User: The target is a cytochrome c from Nevskiaceae. What is its binding site like?

Advisor: It is a mostly helical surface, mixing acidic and polar side chains with hydrophobic ones. All structures and binding outcomes here are computed by a structure prediction model, with nothing measured experimentally.

User: Here is the target sequence: MKKIFAIPGLAALGWLSLGWAASEFDMDLMQTVEDTAKDLVSNLSLADGPAAKANIADLDAMLAQVEDHYAQKGDAADAAAIAHDGRSLLGDIGRFVEAGDFDAANAKNSEFSKTCKSCHKVYKKS

The starting binder is this nanobody, numbered sequentially along its chain: QVQLQESGGGLVQAGGSLRLSCAASGSISDDAFMTWYRQAPGKQREWVATMISNGKLLYASSVEGRFTLSRDNAKNTVYLQMNSLKPEDTAVYYCNLHRNRVEYWGQGTQVTVSS

How do they meet?

Advisor: The binder's F33 rests against target D58, A61 and M62. Its T35 and T50 hydrogen-bond to target Q65, and S53 to D58. In CDR3, H98 and R101 meet target D60, while framework residues R45 and W47 extend the interface. This design is our reference until a better one replaces it.

User: What does T35→N do in CDR1?

Advisor: It is expected to reduce affinity. Asparagine still hydrogen-bonds to target Q65, but the binder shifts: its W47 gains contact with target F25, while Q44 and R45 lose their contacts with target Q72. Keeping the bond with a differently shaped side chain may cost contacts elsewhere.

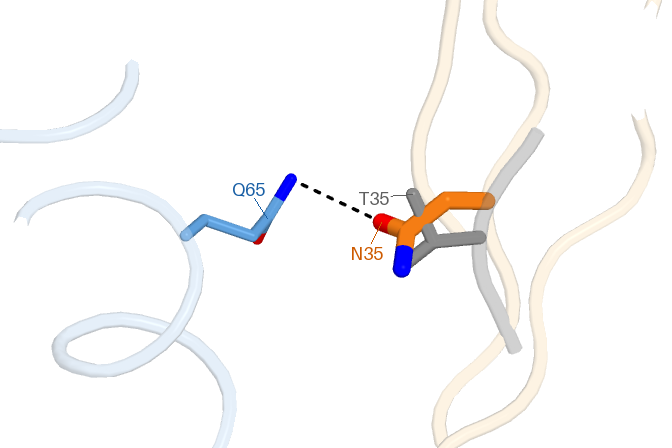
T35→N beside target Q65, with the old side chain gray, the new one orange and target residues blue. Each close-up shows one of several predicted models, with close polar atoms joined by dashes; the text goes by what most predictions agree on, which may be fewer bonds.

User: What about F33→W + L58→F?

Advisor: This design is a much poorer predicted binder. Both substitutions enlarge packing residues: F33 lies against target D58, A61 and M62, and L58 against L29 and T32. Crowding is plausible, but the design has no reliable placement to inspect.

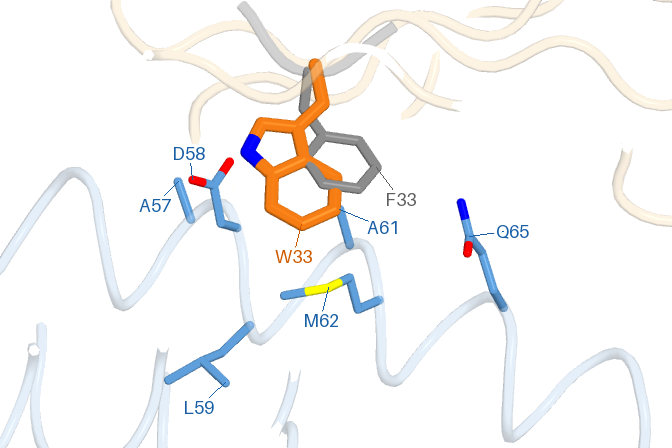
F33→W overlaid on the reference pose, near target D58, A61 and M62.

User: And I52→A + H98→Y?

Advisor: Expected affinity falls sharply. In the reference, I52 only grazes target T32 and D58, while H98 sits against D60 and A61. One side chain shrinks and the other grows, and with the new arrangement uncertain, neither can be singled out.

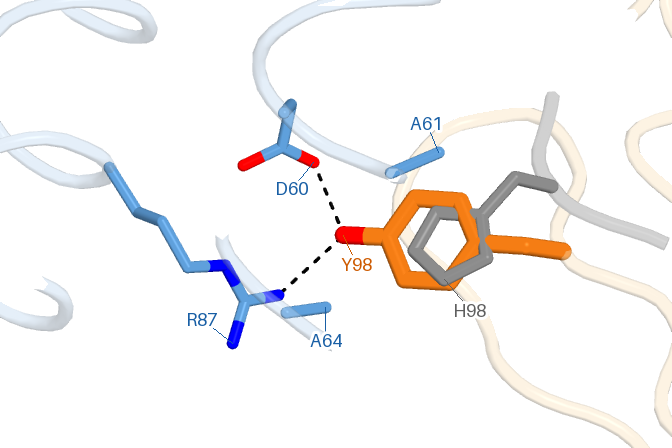
H98→Y near target D60, A61, A64 and R87.

User: How does K56→R fare in CDR2?

Advisor: It gives a poorer predicted binder. The lysine just brushes target T32 and D35, and arginine keeps its charge, yet the binder is no longer placed reliably. These contacts do not explain the loss.

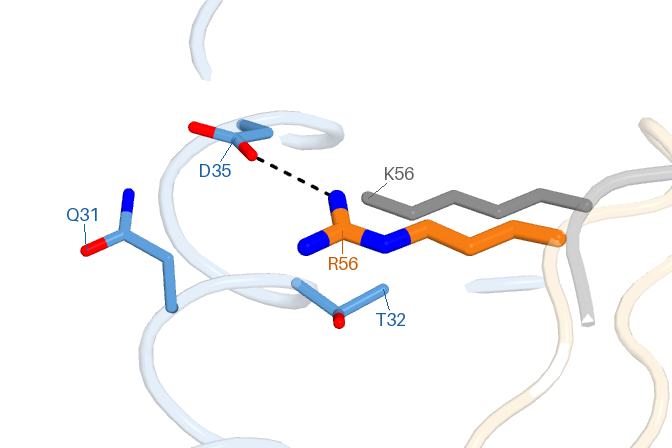
K56→R near target Q31, T32 and D35.

User: What happens with I52→K + E103→Q?

Advisor: The pair is expected to reduce affinity greatly. Binder I52 lightly touches target T32 and D58, as E103 does A64. Lysine may fit badly where a branched hydrophobic residue sits, but no dependable complex emerges, and the effect of E103→Q is not separated.

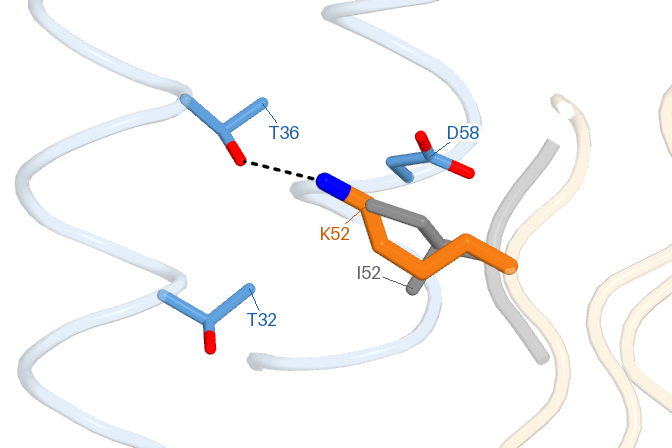
I52→K near target T32, T36 and D58.

User: And T35→V + S53→R?

Advisor: This is a poorer predicted binder. Valine lacks the hydroxyl that bonds to target Q65, and arginine replaces a small hydrogen-bonding partner of target D58 with a long one. Either could matter, though the new contacts are uncertain.

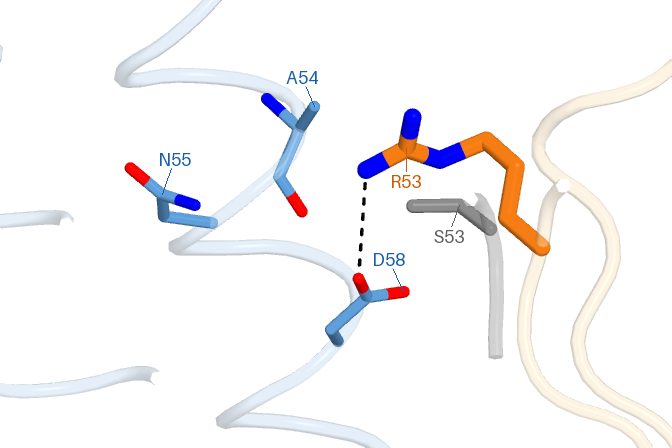
S53→R near target A54, N55 and D58.

User: What does L58→I + R101→F do?

Advisor: It is expected to enhance affinity, and this design becomes the reference. Binder R101 gives up a salt bridge to target D60 and a hydrogen bond to the R87 backbone, while phenylalanine settles against I56, D60, L90 and G91. Binder I58 keeps target T32 and trades L29 for D28. Covering a hydrophobic patch with the ring is a plausible gain, though both substitutions may contribute.

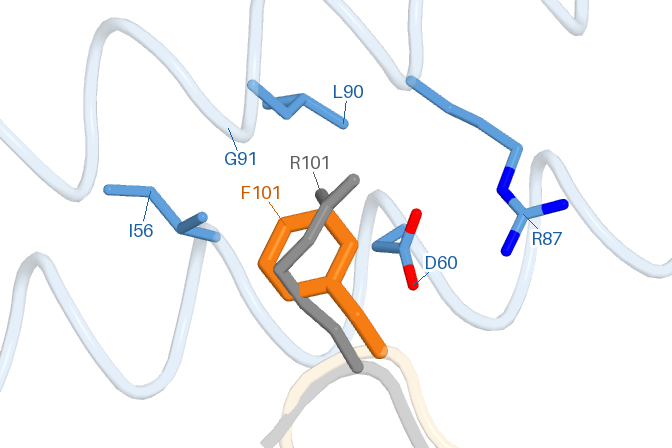
R101→F among target I56, D60, R87, L90 and G91.

User: From there, what about S53→T + F101→R?

Advisor: Predicted binding is about the same, so the reference stays. Threonine keeps the hydrogen bonds to target D58 and adds packing there, as does binder I52. Arginine regains the salt bridge to target D60 but leaves I56, L90 and G91. A gain and a loss may cancel.

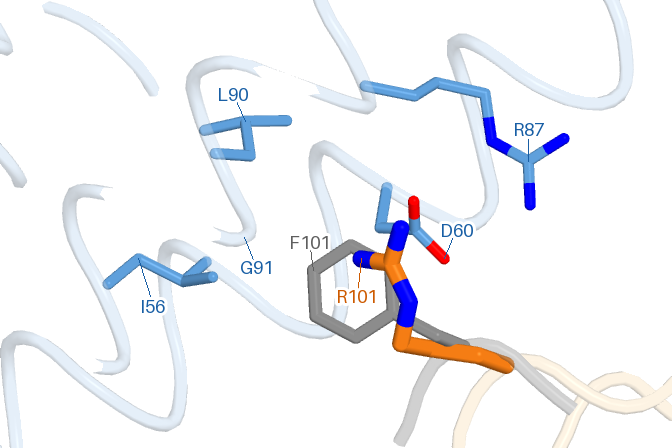
F101→R near target I56, D60, L90 and G91.

User: And D31→N in CDR1?

Advisor: Expected affinity is essentially unchanged, and the substitution is not kept. Neither side chain holds a steady contact with the target, which may be why removing the charge matters little.

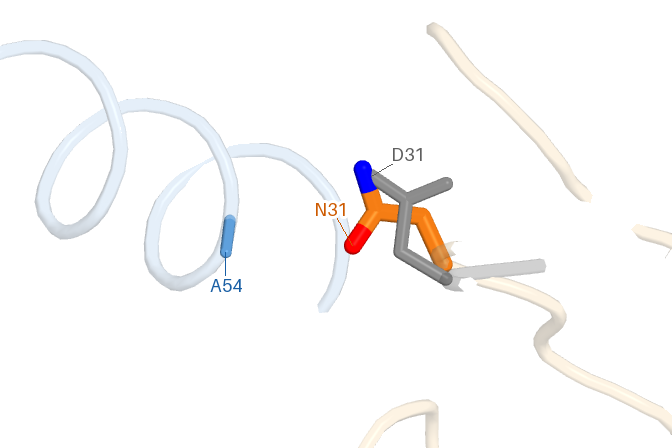
D31→N near target A54.

User: How about I52→G + F101→R?

Advisor: That makes a far poorer predicted binder, with no trustworthy placement. It removes the ring lying against target I56, D60, L90 and G91, plus binder I52's light touch on D58. Since arginine at 101 is tolerated in other designs, suspicion falls on glycine, which may loosen CDR2.

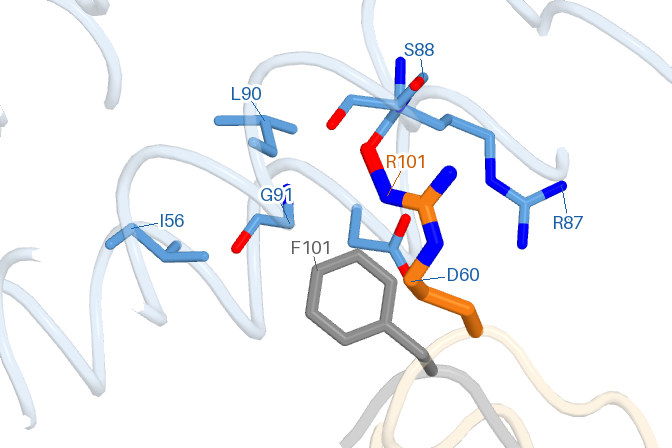
F101→R beside target I56, D60, R87, S88 and L90.

User: What comes of S53→D + F101→H?

Advisor: A large reduction in affinity is expected. Aspartate puts a negative charge where serine bonds to the acidic target D58, and histidine offers target I56 and L90 a more polar ring. Both are plausible costs, but the modelled complex is too uncertain to confirm them.

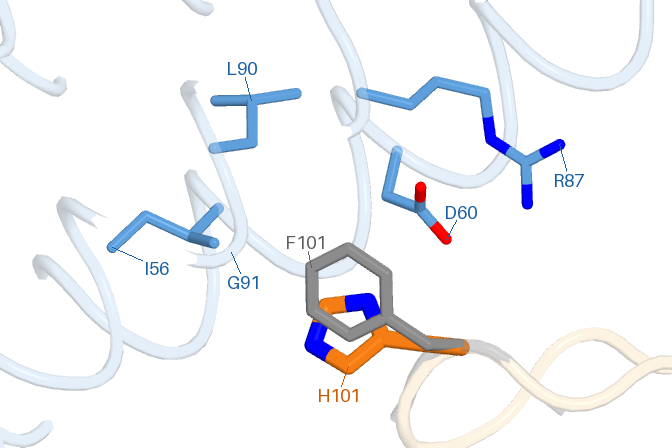
F101→H overlaid on the reference pose, near target I56, D60 and L90.

User: What does F33→W do alone?

Advisor: It yields a much poorer predicted binder. Phenylalanine fits against target D58, A61, M62 and Q65, whereas the tryptophan design finds no convincing position. The larger ring probably lacks room against this helix.

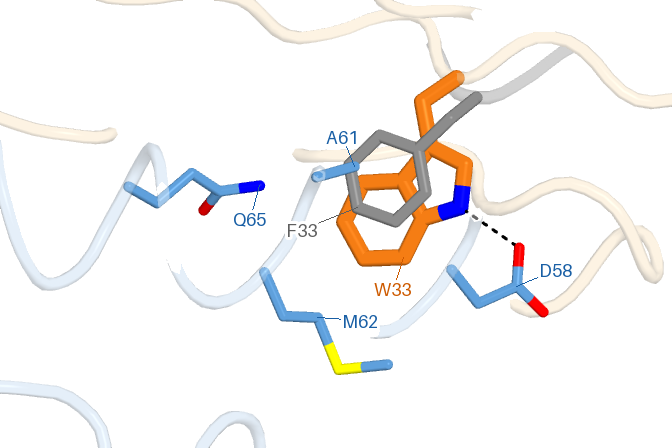
F33→W near target D58, A61, M62 and Q65.

User: And D31→N + F33→V?

Advisor: This is a better predicted binder and becomes the reference. Valine keeps target D58 and A61 but releases M62 and Q65. Binder N31 now touches target A54, W47 packs against and hydrogen-bonds to Q65, and I52 presses on D58. As D31→N alone is neutral, the smaller residue at 33 probably lets its neighbours settle closer, perhaps with help from N31.

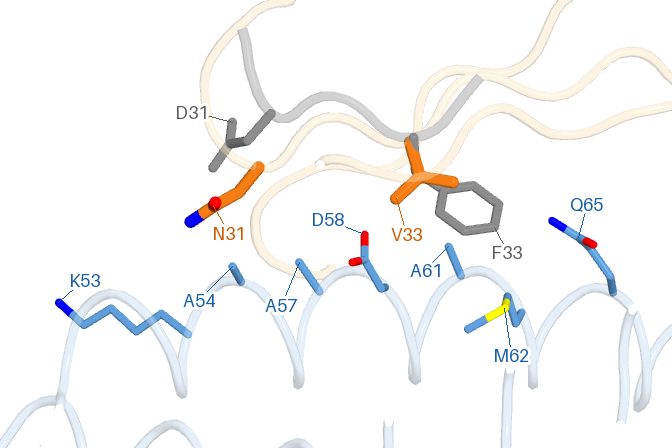
D31→N + F33→V near target A54, D58, A61, M62 and Q65.

User: What about S53→T by itself?

Advisor: It is expected to enhance affinity, and is carried into the reference. Like serine, threonine hydrogen-bonds to target D58 through both backbone and side chain. It also packs against that residue, so its extra methyl group likely improves the fit.

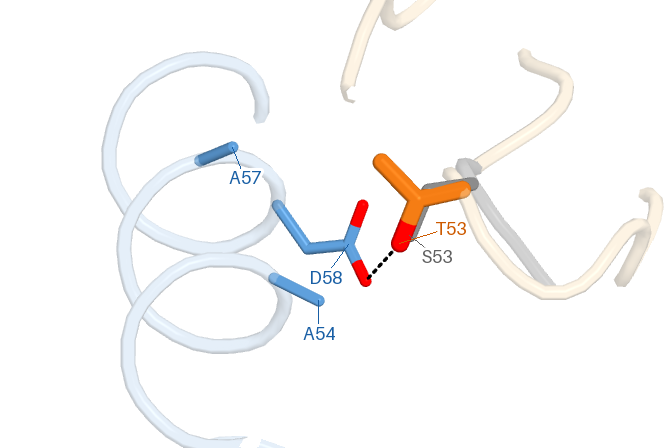
S53→T near target A54, A57 and D58.

User: How does N31→P + V33→K fare?

Advisor: Predicted binding is far poorer. In the reference, N31 touches target A54 and V33 touches A61. Proline may distort CDR1, and lysine brings length and charge to a small nonpolar contact, but there is no reliable structure to distinguish these explanations.

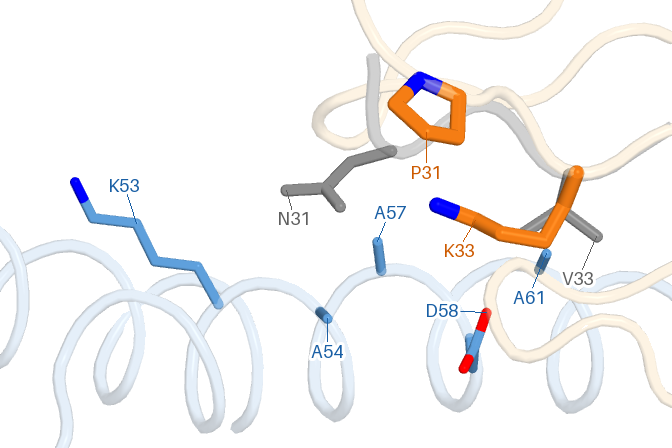
N31→P + V33→K overlaid on the reference pose, near target A54, D58 and A61.

User: And H98→Y + F101→R?

Advisor: Together they are expected to reduce affinity. Tyrosine keeps histidine's hydrogen bond to target D60 and its packing against D60 and A61, and adds A57. Arginine loses the ring's contacts with target I56, D60, L90 and G91 and lies near the similarly charged R95. Binder N31 also loses target A54. Lost packing and repulsion may outweigh anything tyrosine adds.

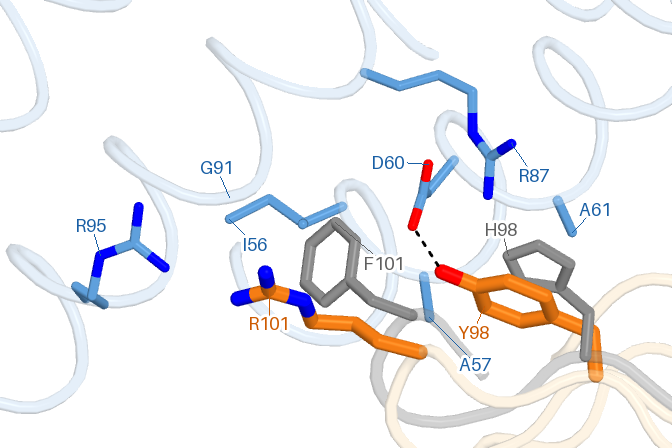
H98→Y + F101→R near target A57, D60, A61 and R95.

User: Which design is best overall?

Advisor: The one carrying D31→N + F33→V + S53→T + L58→I + R101→F. It is a far better predicted binder than the start, with a confidently modelled interface.

Its sequence is: QVQLQESGGGLVQAGGSLRLSCAASGSISDNAVMTWYRQAPGKQREWVATMITNGKLIYASSVEGRFTLSRDNAKNTVYLQMNSLKPEDTAVYYCNLHRNFVEYWGQGTQVTVSS

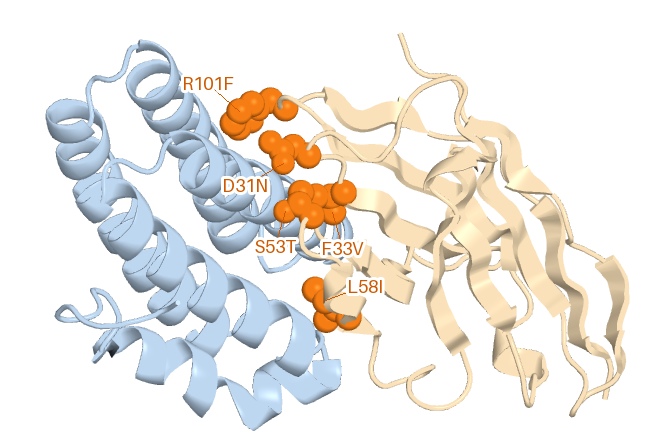
The final complex, with the target pale blue, the binder pale orange and side chains that differ from the start as orange spheres.

User: What does this target want from a binder?

Advisor: The predictions favor a compact hydrophobic residue at binder position 33 against target A61, and threonine at 53 to bond with and pack against target D58. They also favor phenylalanine at 101 over target I56, L90 and G91, although its gain comes paired with isoleucine at binder 58.

Around these, the best design keeps a polar network: binder T35, W47 and T50 bond to target Q65, H98 bonds to target D60, and R45 pairs with target D68. Binder I52 supplies hydrophobic packing against target D58 and M62.

The predictions disfavor tryptophan at binder 33, asparagine at 35 and arginine at 56. On the weaker evidence of paired substitutions, they also argue against replacing I52, putting proline at 31, or placing a charge at 33 or 53.